Shaping a minibinder against a winged-helix domain of SelB

The target comes from a bacterial protein containing the fourth winged-helix domain of elongation factor SelB. The binding site spans helices, strands and the loops between them.

Target sequence: MQVPSPDELINTLKLDRNTARKIIQLMVKENALVKISDDMLIHRATVDKLIADVKALKSKNPKMGVGEFKDLTGVSRKFAIPLLEYLDRQRVTRRVGDERMIL

The 92-residue starting binder: SQRFAMEVELLLLGGRMAKVRVEVEISRDEQGRLRAKARAIVPEGPDRKLLIEFAALLAATVARYQLTQQGKPPEEIMSAARQAKENVLAQL

Folding the sequences together gives this model.
Amino acid sequence: MQVPSPDELINTLKLDRNTARKIIQLMVKENALVKISDDMLIHRATVDKLIADVKALKSKNPKMGVGEFKDLTGVSRKFAIPLLEYLDRQRVTRRVGDERMIL
Amino acid sequence: SQRFAMEVELLLLGGRMAKVRVEVEISRDEQGRLRAKARAIVPEGPDRKLLIEFAALLAATVARYQLTQQGKPPEEIMSAARQAKENVLAQL
Repeated sequence: MQVPSPDELINTLKLDRNTARKIIQLMVKENALVKISDDMLIHRATVDKLIADVKALKSKNPKMGVGEFKDLTGVSRKFAIPLLEYLDRQRVTRRVGDERMIL
Repeated sequence: SQRFAMEVELLLLGGRMAKVRVEVEISRDEQGRLRAKARAIVPEGPDRKLLIEFAALLAATVARYQLTQQGKPPEEIMSAARQAKENVLAQL
């Protein structure tokens, strides 16, 4: 077999932005990924554990501040806020002032 | 053959970020059947198994999406997607 031509090597292309977005949408639709925000994707297993861990706190204290959430998850504030907003959208929590009520 | 590459950055438990890259190559064999090869590039470390398993799903989805856009028969699409997934899982 001959060595591959330069054209064959050049044909390896990174998918364009629109195609990549559609593929991510399929991953989300099929529950492999959760899109937390435009720039933030989390594996489904990680989100399921997050939700379970938050719900487990309800019996001790149904009010949760950002600080307690950061301690629970190990994430920085940059990631904590989008995650909390996601939990609000999923009706796991509800925002009350600077805190969340675990529902 | 057709070659595709895709990268995804994931947030993991414990706040780690991981970049996952897959490369998928679709071709036909001597009998004209669709074949898919794929590989993943993931960070080394404690998350590697989880990331390879995710990359296998991503590679299969890339194959499935691209072949669907080309109007290939469903049976060929699913066979190629399965091949891509299995190729990546073999990296474990």

All structures and binding effects here are computed rather than measured, and may be mistaken. Each variant is built from and compared with the reference, the best design so far.

1. Q: Predict the consequence of A5F with V62W for target engagement. A: Probably weaker engagement. In the reference, binder Ala5 on the first strand makes backbone hydrogen bonds to target Leu13 and Leu15, while Val62 on the first helix rests against target Leu15 and Ile23. The variant has no reliable pose. Either aromatic ring might crowd the interface.

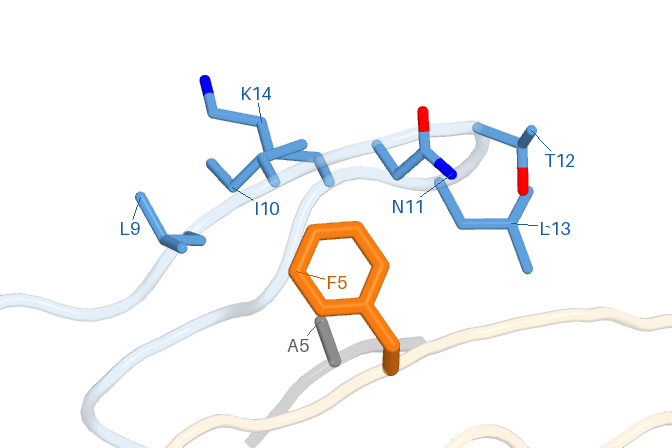
A5F beside target Thr12, Leu13 and Lys14, with the old side chain gray, the new one orange and target residues blue. In every panel, a dashed line is a polar contact in that particular model; the discussion ignores those that don't recur across predictions.

2. Q: Is predicted binding gained or reduced with L57I and V62A? A: Neither; it is about unchanged. In the binder's first helix, Ile57 settles against target Met27, which Leu57 only grazed, while Ala62 keeps target Ile23 but loses Leu15. The pose shifts, and binder Leu11 leaves target Ile42. Gains and losses may cancel, and the reference stays.

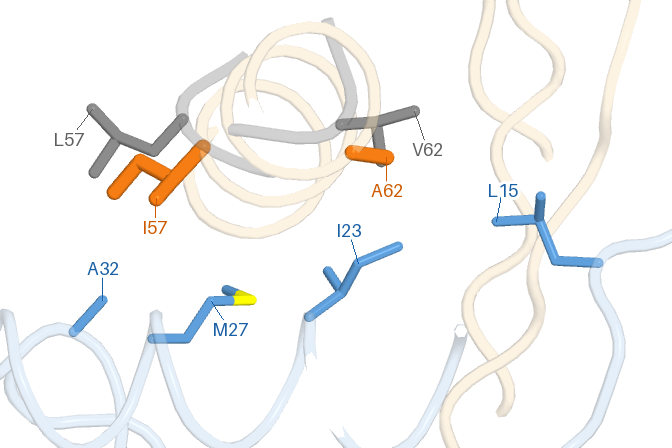
V62A and L57I with target Leu15, Ile23, Met27 and Ala32.

3. Q: Might you tell me whether M6W with Y65L makes this a weaker binder? A: Yes, a far weaker one in the prediction. The binder's strand residue Met6 normally nestles among target Leu15, Ala20, Ile23 and Ile24, and its helical Tyr65 covers target Thr19, Lys22, Ile23 and Leu26. No dependable pose emerges. A rigid tryptophan may not fit where flexible methionine does, or leucine may cover too little.

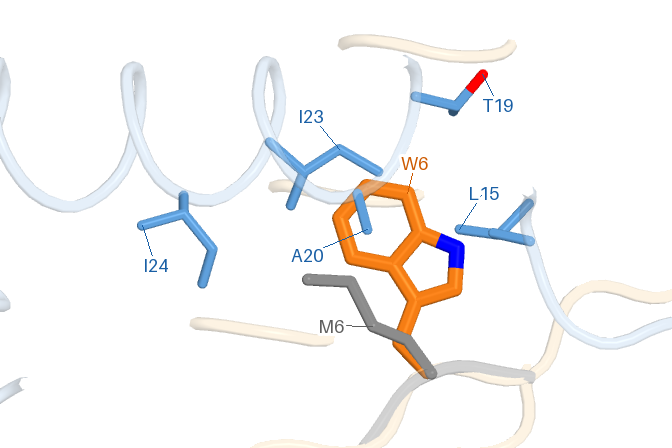
M6W, overlaid on the reference pose, with target Leu15, Ala20, Ile23 and Ile24.

4. Q: Do R3N and R64Y strengthen binding to the target? A: No, predicted binding gets much weaker. Binder Arg3, on the first strand, lies against target Glu8, and Arg64, on the first helix, forms a salt bridge with target Glu30. The variant cannot be placed with confidence. Removing positive charges near these acids is a plausible cause, though the two effects cannot be separated.

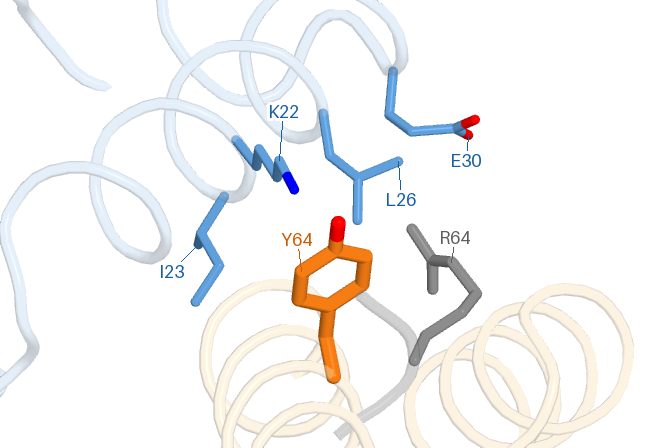
R64Y with target Lys22, Ile23, Leu26 and Glu30.

5. Q: What do L57E and S79D mean for target engagement? A: Probably stronger engagement. Binder Leu57 brushes target Met27 and Ala32, whereas Glu57 brushes only Met27. Position 79, in the binder's second helix, makes no lasting contact before or after. These contacts leave the gain unexplained. Both substitutions enter the reference.

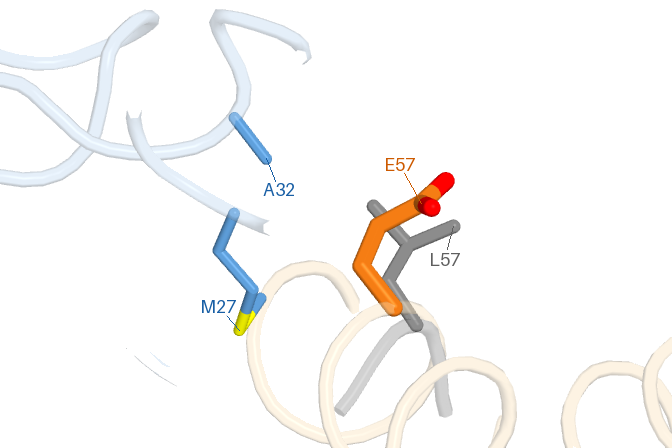
L57E with target Met27 and Ala32.

6. Q: Is binding gained or reduced with L10W? A: Reduced, according to the prediction. On the binder's first strand, Leu10 touches target Leu41, and Trp10 reaches Leu33 and Ile42 as well. However, binder Val8 loses target Ile24, and binder Leu11 loses both target Met40 and its backbone hydrogen bond to Leu41. The larger ring seems to win contacts by prying the strand out of place.

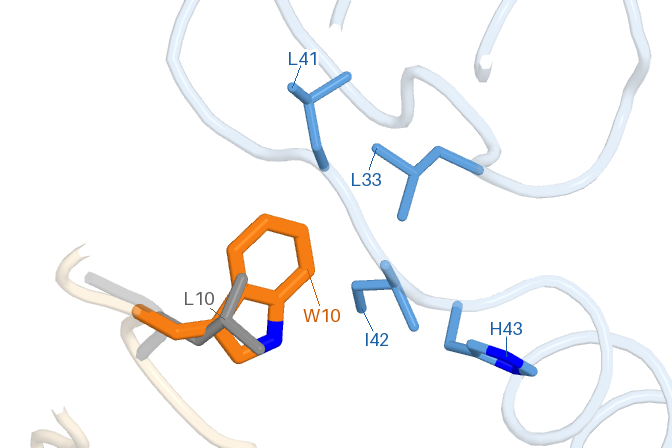
L10W with target Leu33, Leu41, Ile42 and His43, the old binder overlaid on the new pose.

7. Q: I wonder, do R3S and M6H make this a weaker binder? A: Yes, it is expected to be far weaker. In the current reference, binder Arg3 touches target Asn11 and Thr12 and pairs its backbone with target Leu13, while Met6 fills its hydrophobic pocket. The variant finds no convincing pose. Polar histidine may suit that pocket poorly, although losing the arginine could also matter.

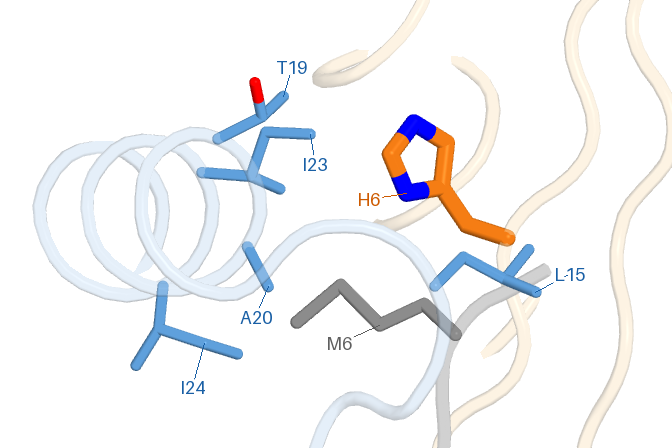
M6H with target Leu15, Thr19, Ala20, Ile23 and Ile24.

8. Q: Does A5K with F54I strengthen binding? A: No, modelled binding gets much weaker. Binder Lys5 keeps alanine's backbone bonds and adds contact with target Thr12. On the binder's first helix, Phe54 spans target Met27, Leu33 and His43, but Ile54 reaches only His43. Lost hydrophobic packing is the likelier explanation, though the lysine is not cleared.

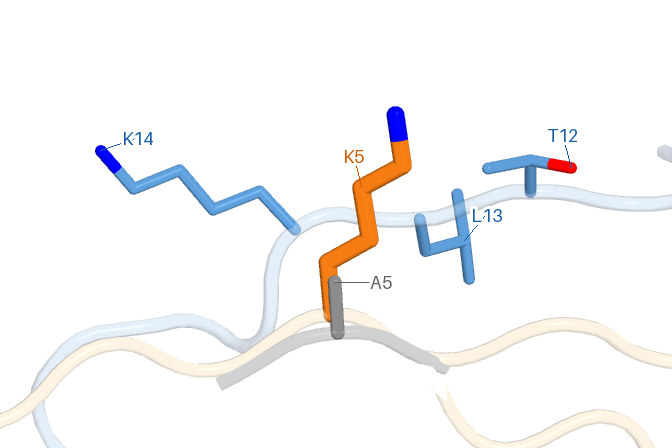
A5K with target Thr12, Leu13 and Lys14.

9. Q: Predict how M6S and L58I affect target engagement. A: Probably far weaker engagement. Serine is too short and polar to replace binder Met6 in its pocket, and isoleucine moves a branch closer to the helix backbone where binder Leu58 meets target Met27. No trustworthy pose results. Each replacement of Met6 has fared badly, which suggests it matters, but each came with a second substitution.

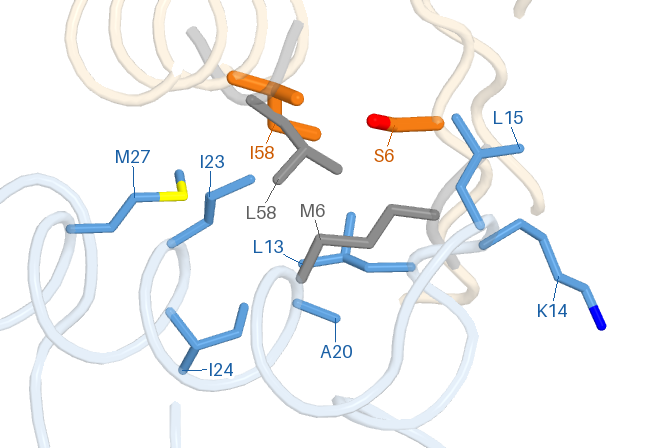
M6S and L58I with target Leu15, Ala20, Ile23, Ile24 and Met27.

10. Q: Is binding gained or reduced with L50E? A: Gained, in the model. Leu50, in the binder's first helix, leans on target His43, whereas Glu50 hydrogen-bonds to target Thr46. A salt bridge also appears between binder Glu7 and target Lys14. This polar patch apparently prefers a hydrogen-bond acceptor to a hydrocarbon. The variant becomes the reference.

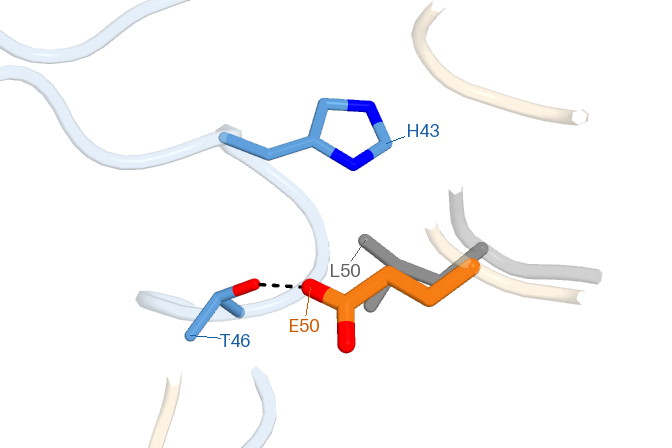
L50E with target His43 and Thr46.

11. Q: Could you tell me whether L11V with L58A weakens the binder? A: It is predicted to be about equivalent. Binder Val11 keeps target Met40 and the backbone bond to Leu41 but loses Ile42 and Phe79, while Ala58 still reaches target Met27. Binder residues 4 to 6 lose touch with target Leu15, and binder Gly15 gains a backbone bond to target Gly74, perhaps compensating. The reference stands.

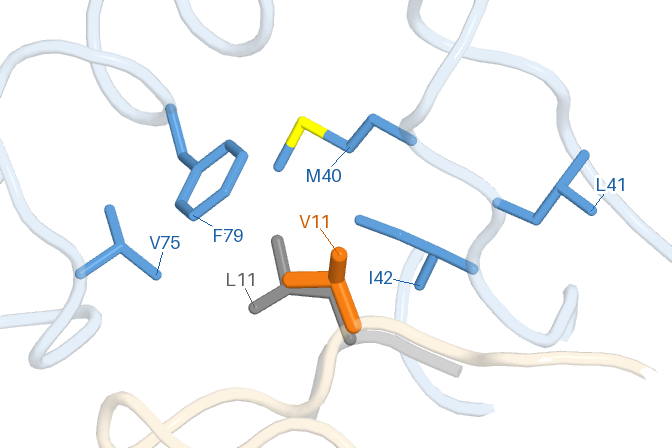
L11V with target Met40, Leu41, Ile42, Val75 and Phe79.

12. Q: Do L11F and A56G strengthen binding? A: Yes, they strengthen predicted binding. Binder Phe11 keeps leucine's contacts with target Met40, Ile42 and Phe79 and its backbone bond to Leu41, and adds Val75. Helical position 56 stays clear of the target. Fuller hydrophobic packing may outweigh the loss of binder Glu7's salt bridge and binder Leu13's contact with target Thr73, though the glycine could contribute. Both substitutions are carried forward.

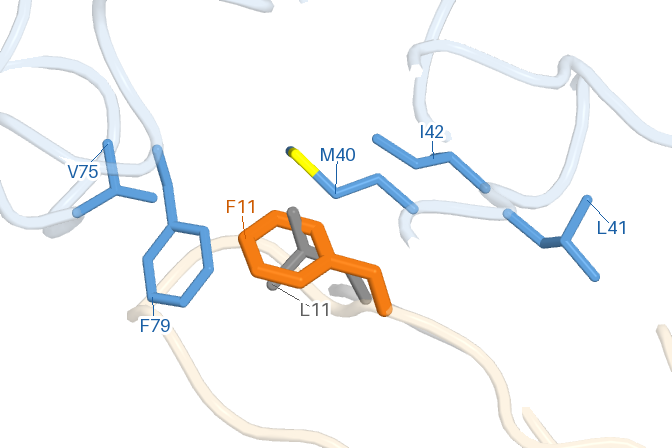
L11F with target Met40, Leu41, Ile42, Val75 and Phe79.

13. Q: What is the consequence of S1E for target engagement? A: Probably no real change. Neither serine nor glutamate at the binder's N-terminus holds a contact with the target, so the added charge seems to have no partner. The reference keeps Ser1.

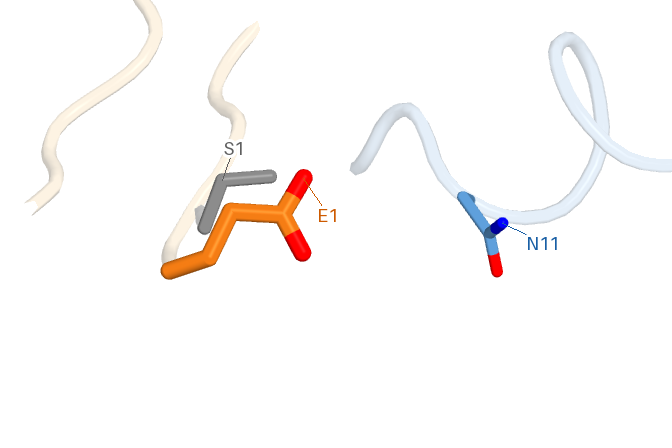
S1E with target Asn11.

14. Q: Is binding gained or reduced with F11G? A: Predicted binding is reduced. Binder Gly11 retains the backbone bond to target Leu41, but the packing against Met40, Ile42, Val75 and Phe79 disappears. This lone substitution suggests that the side chain contributes beyond strand pairing, although glycine may also loosen the strand. Phe11 stays.

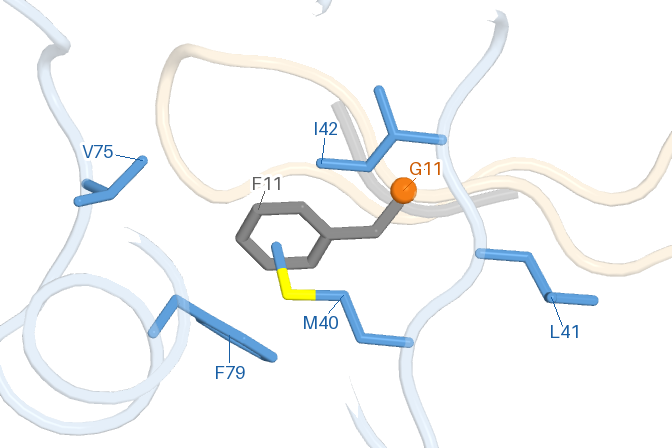
F11G with target Met40, Leu41, Ile42, Val75 and Phe79.

15. Q: Would you say L13A with F54W makes a weaker binder? A: Yes, far weaker by prediction. In the binder's loop, Ala13 only skims target Thr46, where leucine made firm contact. Binder Trp54 keeps phenylalanine's partners and hydrogen-bonds to the backbone of target Ala32. Binder Glu50 gains target His43, but Phe11 loses target Val75. The contacts hardly explain so large a drop; the bigger ring or the trimmed loop may disturb the fit.

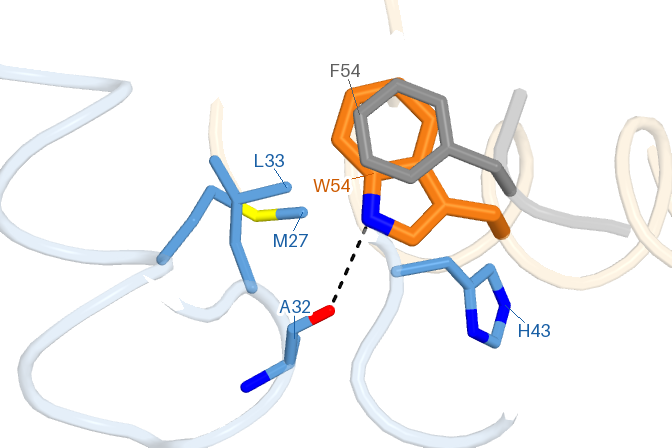
F54W with target Met27, Ala32, Leu33 and His43.

16. Q: Does Q2T strengthen binding to the target? A: No, expected binding stays about the same. Threonine generally suits strands, but binder position 2 has no persistent target contact with either side chain. The reference keeps Gln2.

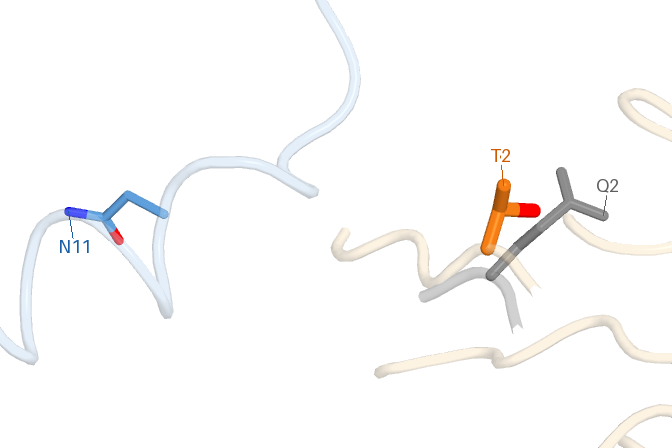
Q2T with target Asn11.

The best design overall is variant 12, carrying L11F, L50E, A56G, L57E and S79D. It is predicted to bind far better than the start, with a confidently modelled interface.

Final sequence: SQRFAMEVELFLLGGRMAKVRVEVEISRDEQGRLRAKARAIVPEGPDRKELIEFAGELAATVARYQLTQQGKPPEEIMDAARQAKENVLAQL

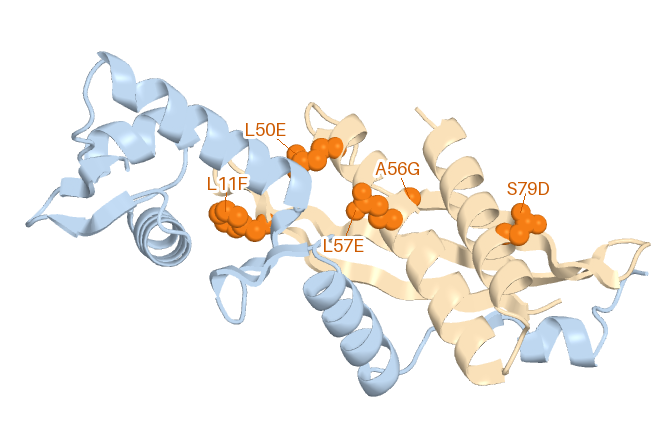
The final complex, with the target pale blue, the binder pale orange and side chains that differ from the start as orange spheres.

The predictions favor a binder whose first strand pairs with the target backbone, through Ala5 to target Leu13 and Leu15 and through Phe11 to target Leu41. They favor hydrophobic side chains alongside: methionine at binder position 6 for the pocket around target Ile23 and Ile24, and phenylalanine at 11 for the patch around target Ile42 and Phe79.

On the binder's helix, the favored design has Phe54 over target Met27 and Leu33, and Thr61, Val62 and Tyr65 around target Ile23. Polar partners complete it: binder Glu50 hydrogen-bonds to target Thr46, Glu57 in the final model to target His43, and Arg64 pairs with target Glu30. Binder positions 1 and 2 appear tolerant, as do 58 and 62 toward alanine in the pairs tried.

The predictions argue against tryptophan at binder position 10 and glycine at 11. Less certainly, since the substitutions came in pairs, they discourage replacing binder Arg3, Met6, Leu13, Phe54, Arg64 or Tyr65, or adding bulk at 5 and 62. Extra contacts appear to help only when the strand pairing and hydrophobic fit around them survive.